# Nanobody substitutions against ubiquitin-related modifier 1

The target was ubiquitin-related modifier 1 from Aspergillus oryzae: MTTDTEINPESARPEAHGSLSVTVEFTGGLEMLFSNERKHSVTLPARLSDGGRPSISFLLEYLVKNVMKDERKELFMLEDNVRPGILVLINDADWELEGEEKYELQPADNIVFVSTLHGG

The starting nanobody, numbered sequentially along its chain: QVQLVESGGGLVQAGGSLRLSCAASGFTVGHWSMAWYRQAPGKQRELVAAILAVGELVYADFVKGRFTISRGNAKNTVYLQMNSLSVEDTAVYYCATVLVSRSRSLTEYWGQGTQVTVSS

The predicted pose of the binder on its target:
């Protein structure tokens, strides 16, 4: 019984520190902001520094900081969230049904950003 | 029922100008993002310019201020004014959009393309 370090010994294994890969797609002209590529394979840490899992909020910041090539970041992200007029789909479902920016990413998720005013 | 029909291509001398038109039917251009792409022989199709759904204009770096995308909502038409053309601009130019259904299905629509040939 030596685990007085109070780190759960079994949860400290390397398997808890892997990476998470998702596919991100940009369309409706948004791909221009991301190197003219519609599909991007994005690898994120499976765990954040606070022990949580990456959410769409984390993905948005990652994309703006590491993938976006256009200087006009406001065309994609305003005030820590996606710009109005951009629809977000999580595995073909409207993100409003999945918890929006708080949705926790899963391996092999497909996240689509499309510039549209609606809807219909 | 959705159709995009490009026109205005042709043969032009280097340094010259052309104005491409994309007439849309089956949807209202003012409500959706609209884009021009081009494809030269043996090359991948590349995004040239887009009007994002919120009205912002984006251009590929190679445009360098020479092209202007616009739309005439009364005529349900999107335009690409191309000035200071060079041989590298020779390509088939396509108009495209992405429509999103109420069930959030994405459908891409493309015109048949219009040839632009720039002679030196």
């Amino acid at each position: 019984m030596t685990t007085d370090t109070e780190i759960n010994p079994e949860s400290a294994r390397p398997e808890a520190h892997g990476s998470l890969s998702v596919t991100v797609e940009f369309t409706g002209g948004l791909e221009m902001l991301f190197s003219n590529e519609r599909k991007h394979s994005v690898t994120l840490p499976a765990r954040l520094s606070d022990g949580g899992r990456p959410s769409i909020s984390f993905l948005l910041e990652y994309l703006v900081k590491n993938v976006m090539k256009d200087e006009r970041k406001e065309l994609f992200m305003l005030e820590d969230n996606v710009r109005p007029g951009i629809l977000v789909l999580i595995n073909d479902a409207d993100w409003e049904l999945e918890g929006e920016e708080k949705y926790e990413l899963q391996p092999a998720d497909n996240i689509v950003f499309v510039s549209t005013l609606h809807g219909g | 029922q959705v159709q995009l029909v490009e026109s205005g291509g042709g043969l032009v001398q280097a340094g010259g100008s052309l104005r491409l038109s994309c007439a849309a039917s089956g949807f209202t251009v003012g409500h959706w993002s609209m884009a021009w792409y081009r494809q030269a022989p043996g090359k991948q199709r590349e995004l040239v310019a887009a009007i994002l759904a919120v009205g912002e204009l984006v251009y590929a770096d190679f445009v360098k201020g020479r092209f202007t995308i616009s739309r005439g909502n009364a005529k349900n038409t999107v335009y690409l004014q191309m000035n200071s053309l060079s041989v590298e601009d020779t390509a088939v130019y396509y108009c495209a959009t992405v429509l999103v259904s109420r069930s959030r299905s994405l459908t891409e629509y493309w015109g048949q393309g219009t040839q632009v040939t720039v002679s030196s």

Every binding verdict here came from assessing a predicted complex, so structures and outcomes alike were computed rather than measured.

## Candidate 1: p.Ala50Asn, p.Val58Glu and p.Val98Tyr

Combining p.Ala50Asn and p.Val58Glu in the binder's CDR2 loop with p.Val98Tyr in CDR3 decreased predicted affinity. Originally, Ala50 had grazed target Gly29, Val58 had rested on target Met32, and Val98 on target Thr27. The variant could not be placed reliably, leaving its contacts unknown. A charge beside the greasy methionine, or larger side chains in tight spaces, may have been responsible. The starting sequence remained the working design.

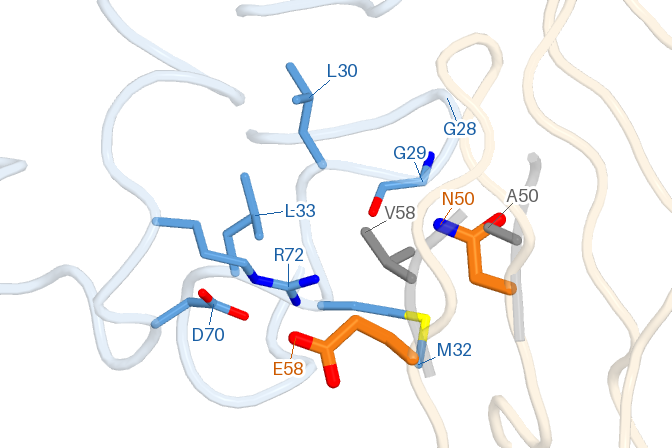
The p.Val58Glu and p.Ala50Asn sites near target Gly29 and Met32, with old side chains gray, new ones orange and target residues blue. Here and below, any dashes link polar atoms that lie close in one sampled model; the description keeps to bonds found in a majority of the models.

## Candidate 2: p.His31Asp and p.Val58Leu

With p.His31Asp in CDR1 and p.Val58Leu in CDR2, predicted affinity increased. Asp31 kept histidine's contact with target His118 and added a hydrogen bond to it, while its backbone bonded to that of target Leu117. Leucine, longer than valine, reached target Leu33 as well as Met32, covering more of a hydrophobic helical patch. Either change could explain the gain, and both entered the working design.

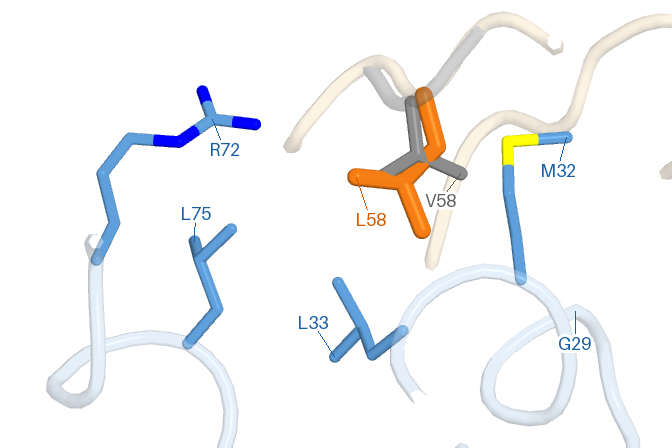
The p.Val58Leu substitution beside target Met32 and Leu33.

## Candidate 3: p.Glu56Ile and p.Glu108Trp

Pairing p.Glu56Ile in CDR2 with p.Glu108Trp in CDR3 made the nanobody far less likely to bind, by the model. Glu56 and Glu108 had formed salt bridges with target Arg83 and Arg38, respectively, which neither uncharged replacement could reproduce. Those losses may have mattered, as may tryptophan's bulk, but no dependable structure emerged to settle it. The pair was dropped.

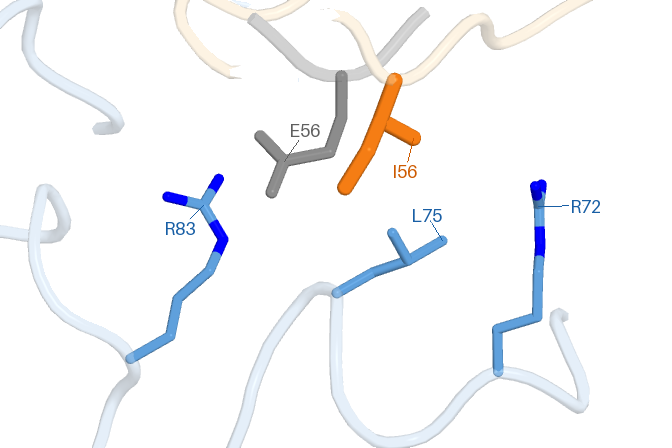
The p.Glu56Ile substitution with target Arg72, Leu75 and Arg83.

## Candidate 4: p.Trp32Tyr

On its own, p.Trp32Tyr in CDR1 was predicted to be harmful. Tryptophan had lain against target Thr116 and His118, whereas the smaller tyrosine only brushed Thr116. Binder Ser33 and Ala53 also lost hydrogen bonds to target Ser115, and binder Glu56 switched its salt bridge from Arg83 to Arg72. The smaller ring seemed to disturb how neighbouring loops sat, and the working design kept tryptophan.

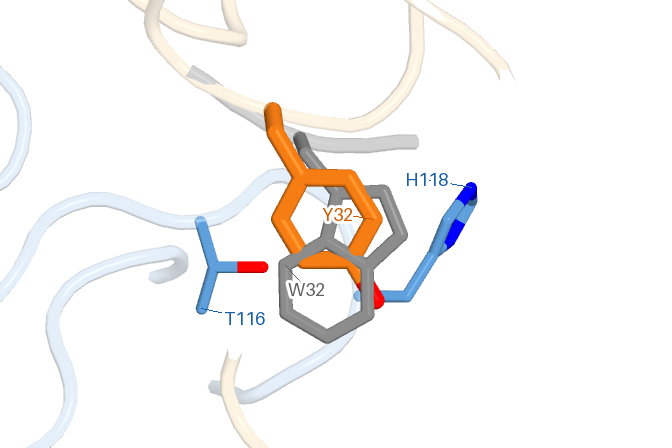
The p.Trp32Tyr substitution next to target Thr116 and His118.

## Candidate 5: p.Trp32Tyr, p.Glu56Val and p.Leu106Ile

When p.Trp32Tyr came with p.Glu56Val in CDR2 and p.Leu106Ile in CDR3, predicted affinity was essentially unchanged. Tyr32 again made only glancing contact. Val56 preserved the packing against target Leu75 but gave up the Arg83 salt bridge, and Ile106 met target Leu89 as leucine had. The two additions apparently offset the tyrosine's cost, though the contacts did not clearly show how. The working design stayed as it was.

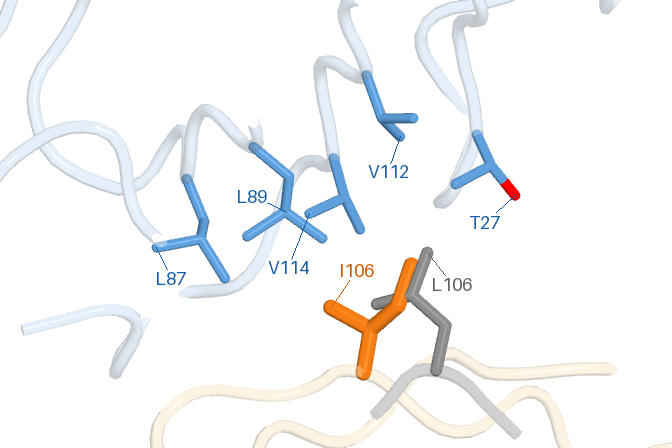
The p.Leu106Ile substitution among target Leu87, Leu89, Val112 and Val114.

## Candidate 6: p.Val54Asp, p.Glu56Val and p.Ser105Thr

Together, p.Val54Asp and p.Glu56Val in CDR2 and p.Ser105Thr in CDR3 increased predicted affinity greatly. Val54 had only skimmed the target loop around Arg83, but Asp54 formed a salt bridge with that arginine. Val56 surrendered glutamate's bridge to the same residue while staying against target Leu75. In effect the negative charge moved two positions, plausibly to a better place for pairing. Position 105 had no consistent target contact before or after. All three substitutions were carried forward.

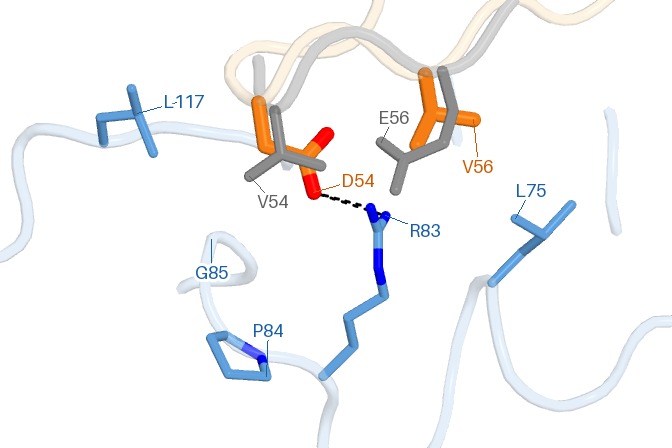
The p.Val54Asp and p.Glu56Val substitutions near target Leu75 and Arg83.

## Candidate 7: p.Trp32Ala and p.Leu52Gln

The combination of p.Trp32Ala in CDR1 and p.Leu52Gln in CDR2 was predicted to be helpful. Alanine gave up tryptophan's contact with target His118. Gln52, however, retained leucine's packing against target Leu30 and Ser115 and added hydrogen bonds to the target's Gly28 backbone and Arg83. Glutamine's amide can both donate and accept hydrogen bonds, which probably suited this partly polar site, although neither change was tested alone. Both joined the working design.

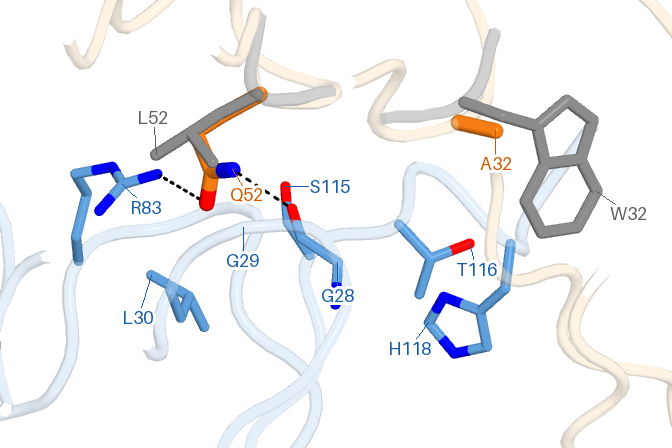
The p.Leu52Gln and p.Trp32Ala substitutions with target Gly28, Arg83, Ser115 and His118.

## Candidate 8: p.Asp54Leu and p.Arg104Gly

Introducing p.Asp54Leu in CDR2 and p.Arg104Gly in CDR3 decreased predicted affinity sharply. Leu54 traded the salt bridge with target Arg83 for nonpolar contact with Pro84 and Leu117. Arg104 had leaned on target Leu89 and paired with Asp94, while glycine, lacking a side chain, hardly reached the surface. The new packing was presumably poor compensation for two lost salt bridges, and neither substitution was kept.

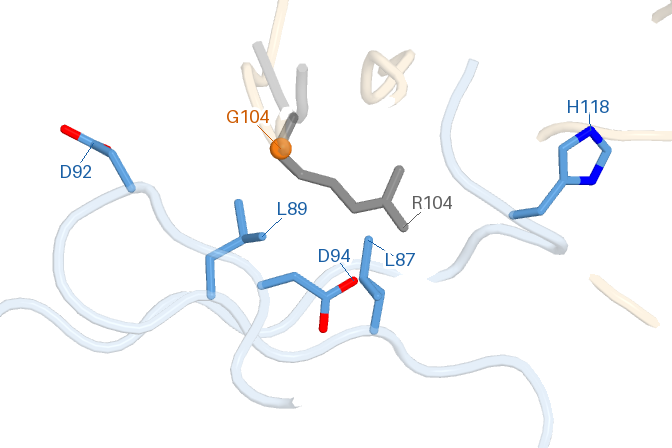
The p.Arg104Gly substitution facing target Leu89, Asp92 and Asp94.

## Candidate 9: p.Gln52Asp and p.Leu106Ile

A nanobody carrying p.Gln52Asp and p.Leu106Ile was much less likely to bind, by the model. Asp52 gained a salt bridge to target Arg83 and a hydrogen bond to Ser115, yet both it and binder Ser33 lacked the earlier bonds to the target's Gly28 backbone. At position 106, packing shifted from target Val114 to Leu89 and Val112. Aspartate may have been too short to hold the Gly28 loop, and the pair was set aside.

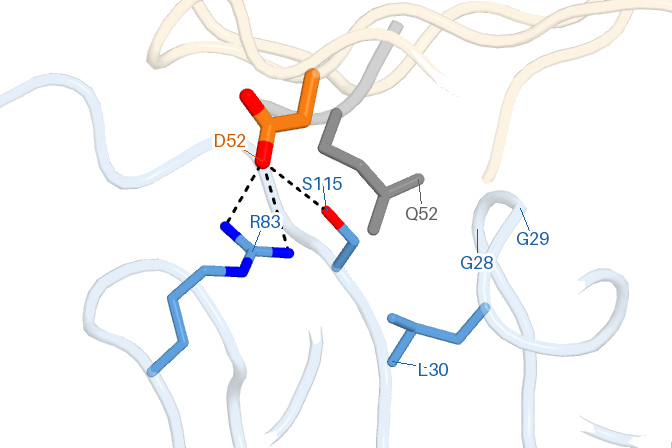
The p.Gln52Asp substitution amid target Gly28, Leu30, Arg83 and Ser115.

## Candidate 10: p.Gly30Glu, p.Val100Ile and p.Leu106Ala

The set of p.Gly30Glu in CDR1 with p.Val100Ile and p.Leu106Ala in CDR3 was predicted to be very harmful. Binder position 30 stayed at the fringe, near target Leu117. Val100 and Leu106 had both pressed against Val114 on a target strand, but Ile100 lost that contact and Ala106 scarcely made it. The hydrogen bonds to target Gly28 vanished too. A poorer fit over the hydrophobic strands was one likely cause, and the working design was left unchanged.

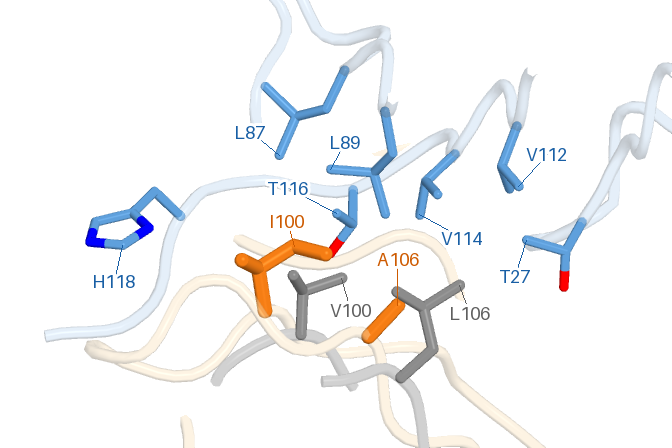
The p.Val100Ile and p.Leu106Ala substitutions over target Leu87, Leu89 and Val114.

## Candidate 11: p.Tyr59Ile

The single CDR2 substitution p.Tyr59Ile increased predicted affinity slightly. Tyrosine and isoleucine each made only marginal contact with target Met32, so the contacts did not explain the small gain. Ile59 became part of the working design.

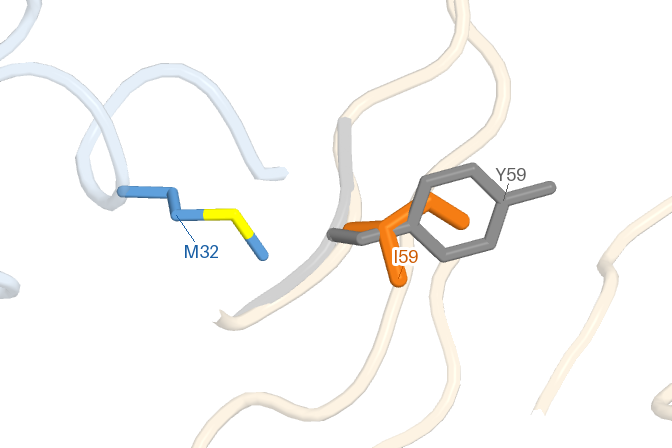
The p.Tyr59Ile substitution near target Met32.

## Candidate 12: p.Ala53Phe and p.Val56Asp

Two CDR2 changes, p.Ala53Phe and p.Val56Asp, brought a large decrease in predicted affinity. Ala53 had nestled against target Thr116 and Leu117, with its backbone hydrogen-bonded to Ser115. Phe53 touched target Gly85 and Leu117 but lost that bond. Asp56 turned valine's packing against target Arg83 into a salt bridge, yet binder Ser33 and Gln52 both lost their bonds to Gly28. The bulky ring may have displaced the loop, or a second acid near binder Asp54 may have been unfavorable. Neither was retained.

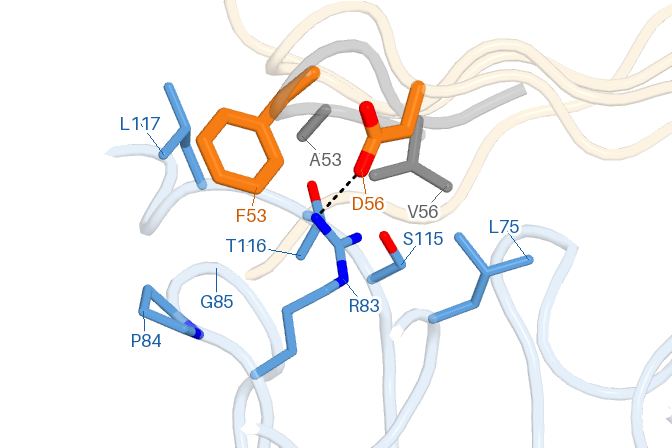
The p.Ala53Phe and p.Val56Asp substitutions with target Arg83, Gly85, Ser115 and Leu117.

## Candidate 13: p.Gln52Asn and p.Leu58Phe

With p.Gln52Asn and p.Leu58Phe, both in CDR2, the model judged binding far less likely. Gln52 had bonded to the target's Gly28 backbone, and Leu58 had covered target Met32 and Leu33. The new complex was too uncertain to interpret. Asparagine, one carbon shorter, might have fallen short, or phenylalanine's rigid ring might have fitted the helix badly. The working design kept glutamine and leucine.

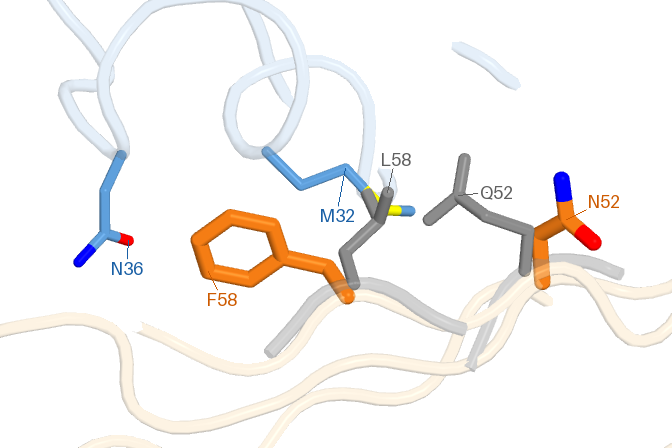
The p.Leu58Phe and p.Gln52Asn substitutions, with the previous binder overlaid on the new pose, alongside target Met32 and Asn36.

## Candidate 14: p.Ser33Ile and p.Arg104Thr

Making p.Ser33Ile in CDR1 alongside p.Arg104Thr in CDR3 was predicted to be strongly harmful. Ile33 spread across target Gly28, Gly29 and Leu30 and made a backbone bond with Ser115, but serine's hydrogen bond to Gly28 disappeared, as did that of binder Gln52. Thr104 still touched target Leu89 and bonded to the Asp92 backbone, but could not replace the salt bridge with Asp94. The added contacts seemed worth less than those displaced, and both changes were discarded.

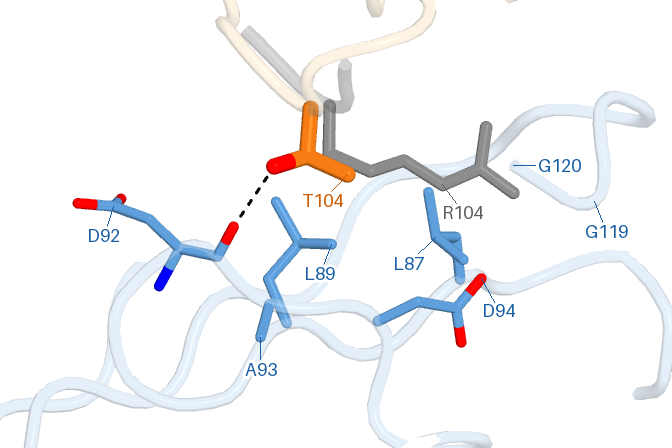
The p.Arg104Thr substitution beside target Leu89, Asp92 and Asp94.

## Candidate 15: p.Ala32Tyr and p.Asp54Leu

After p.Ala32Tyr in CDR1 and p.Asp54Leu in CDR2, predicted affinity decreased. Unlike the barely engaged alanine, Tyr32 lay against target Thr116 and His118 and hydrogen-bonded to the latter. Leu54 settled on target Pro84, Gly85 and Leu117, again at the expense of the Arg83 salt bridge. That loss may have outweighed the extra contacts, and the pair was not adopted.

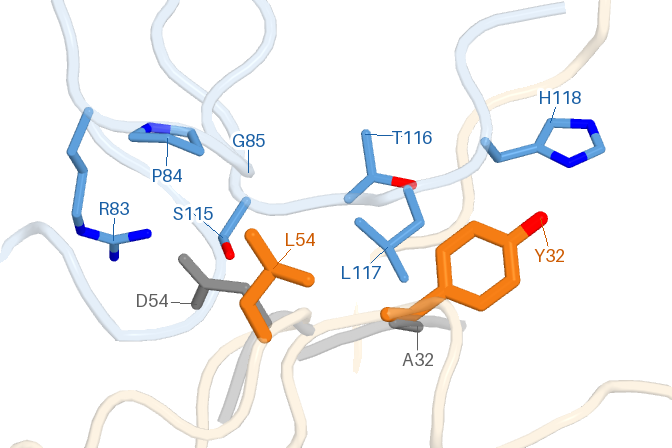
The p.Asp54Leu and p.Ala32Tyr substitutions with target Arg83, Pro84, Thr116 and His118.

## The resulting design

Candidate 11 was the best overall, with predicted affinity far above the starting nanobody's and a confidently modelled interface. It carried p.His31Asp, p.Trp32Ala, p.Leu52Gln, p.Val54Asp, p.Glu56Val, p.Val58Leu, p.Tyr59Ile and p.Ser105Thr.

Its sequence was: QVQLVESGGGLVQAGGSLRLSCAASGFTVGDASMAWYRQAPGKQRELVAAIQADGVLLIADFVKGRFTISRGNAKNTVYLQMNSLSVEDTAVYYCATVLVSRSRTLTEYWGQGTQVTVSS

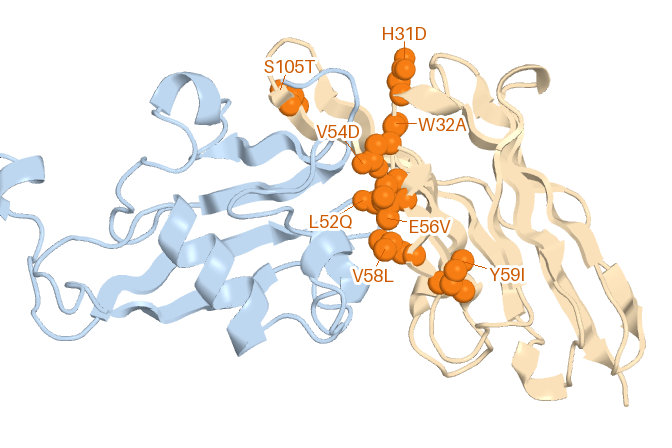
The whole final complex, with the target pale blue, the binder pale orange and side chains that differ from the start as orange spheres.

## What this target wants from a binder

Most substitutions came in groups, so preferences at single positions remain inferences. Around the target's Gly28 and Ser115, the predictions favored well-placed hydrogen bonding: a small polar serine at binder position 33, glutamine's reach at 52 and a compact alanine at 53. Nearby, binder Asp31 made a backbone bond to target Leu117, and position 32 needed no aromatic ring once Gln52 was present.

On the hydrophobic patches, the predictions favored moderately sized aliphatic side chains. Binder Leu58 and framework Leu47 covered target Met32, while binder Val98, Val100 and Leu106 gathered around target Val114. They also favored complementary charges, with binder Asp54 opposite target Arg83, Arg104 opposite Asp94 and Glu108 opposite Arg38. An uncharged valine served at 56, and framework Tyr37 hydrogen-bonded to target Glu31 and Arg38.

By the same predictions, the changes to avoid were removing those salt bridges, shortening Gln52 or Leu106, enlarging Ser33 or Ala53, and putting a charge or aromatic ring at 58. New contacts did not rescue any later candidate that lost both hydrogen bonds to the target's Gly28 backbone.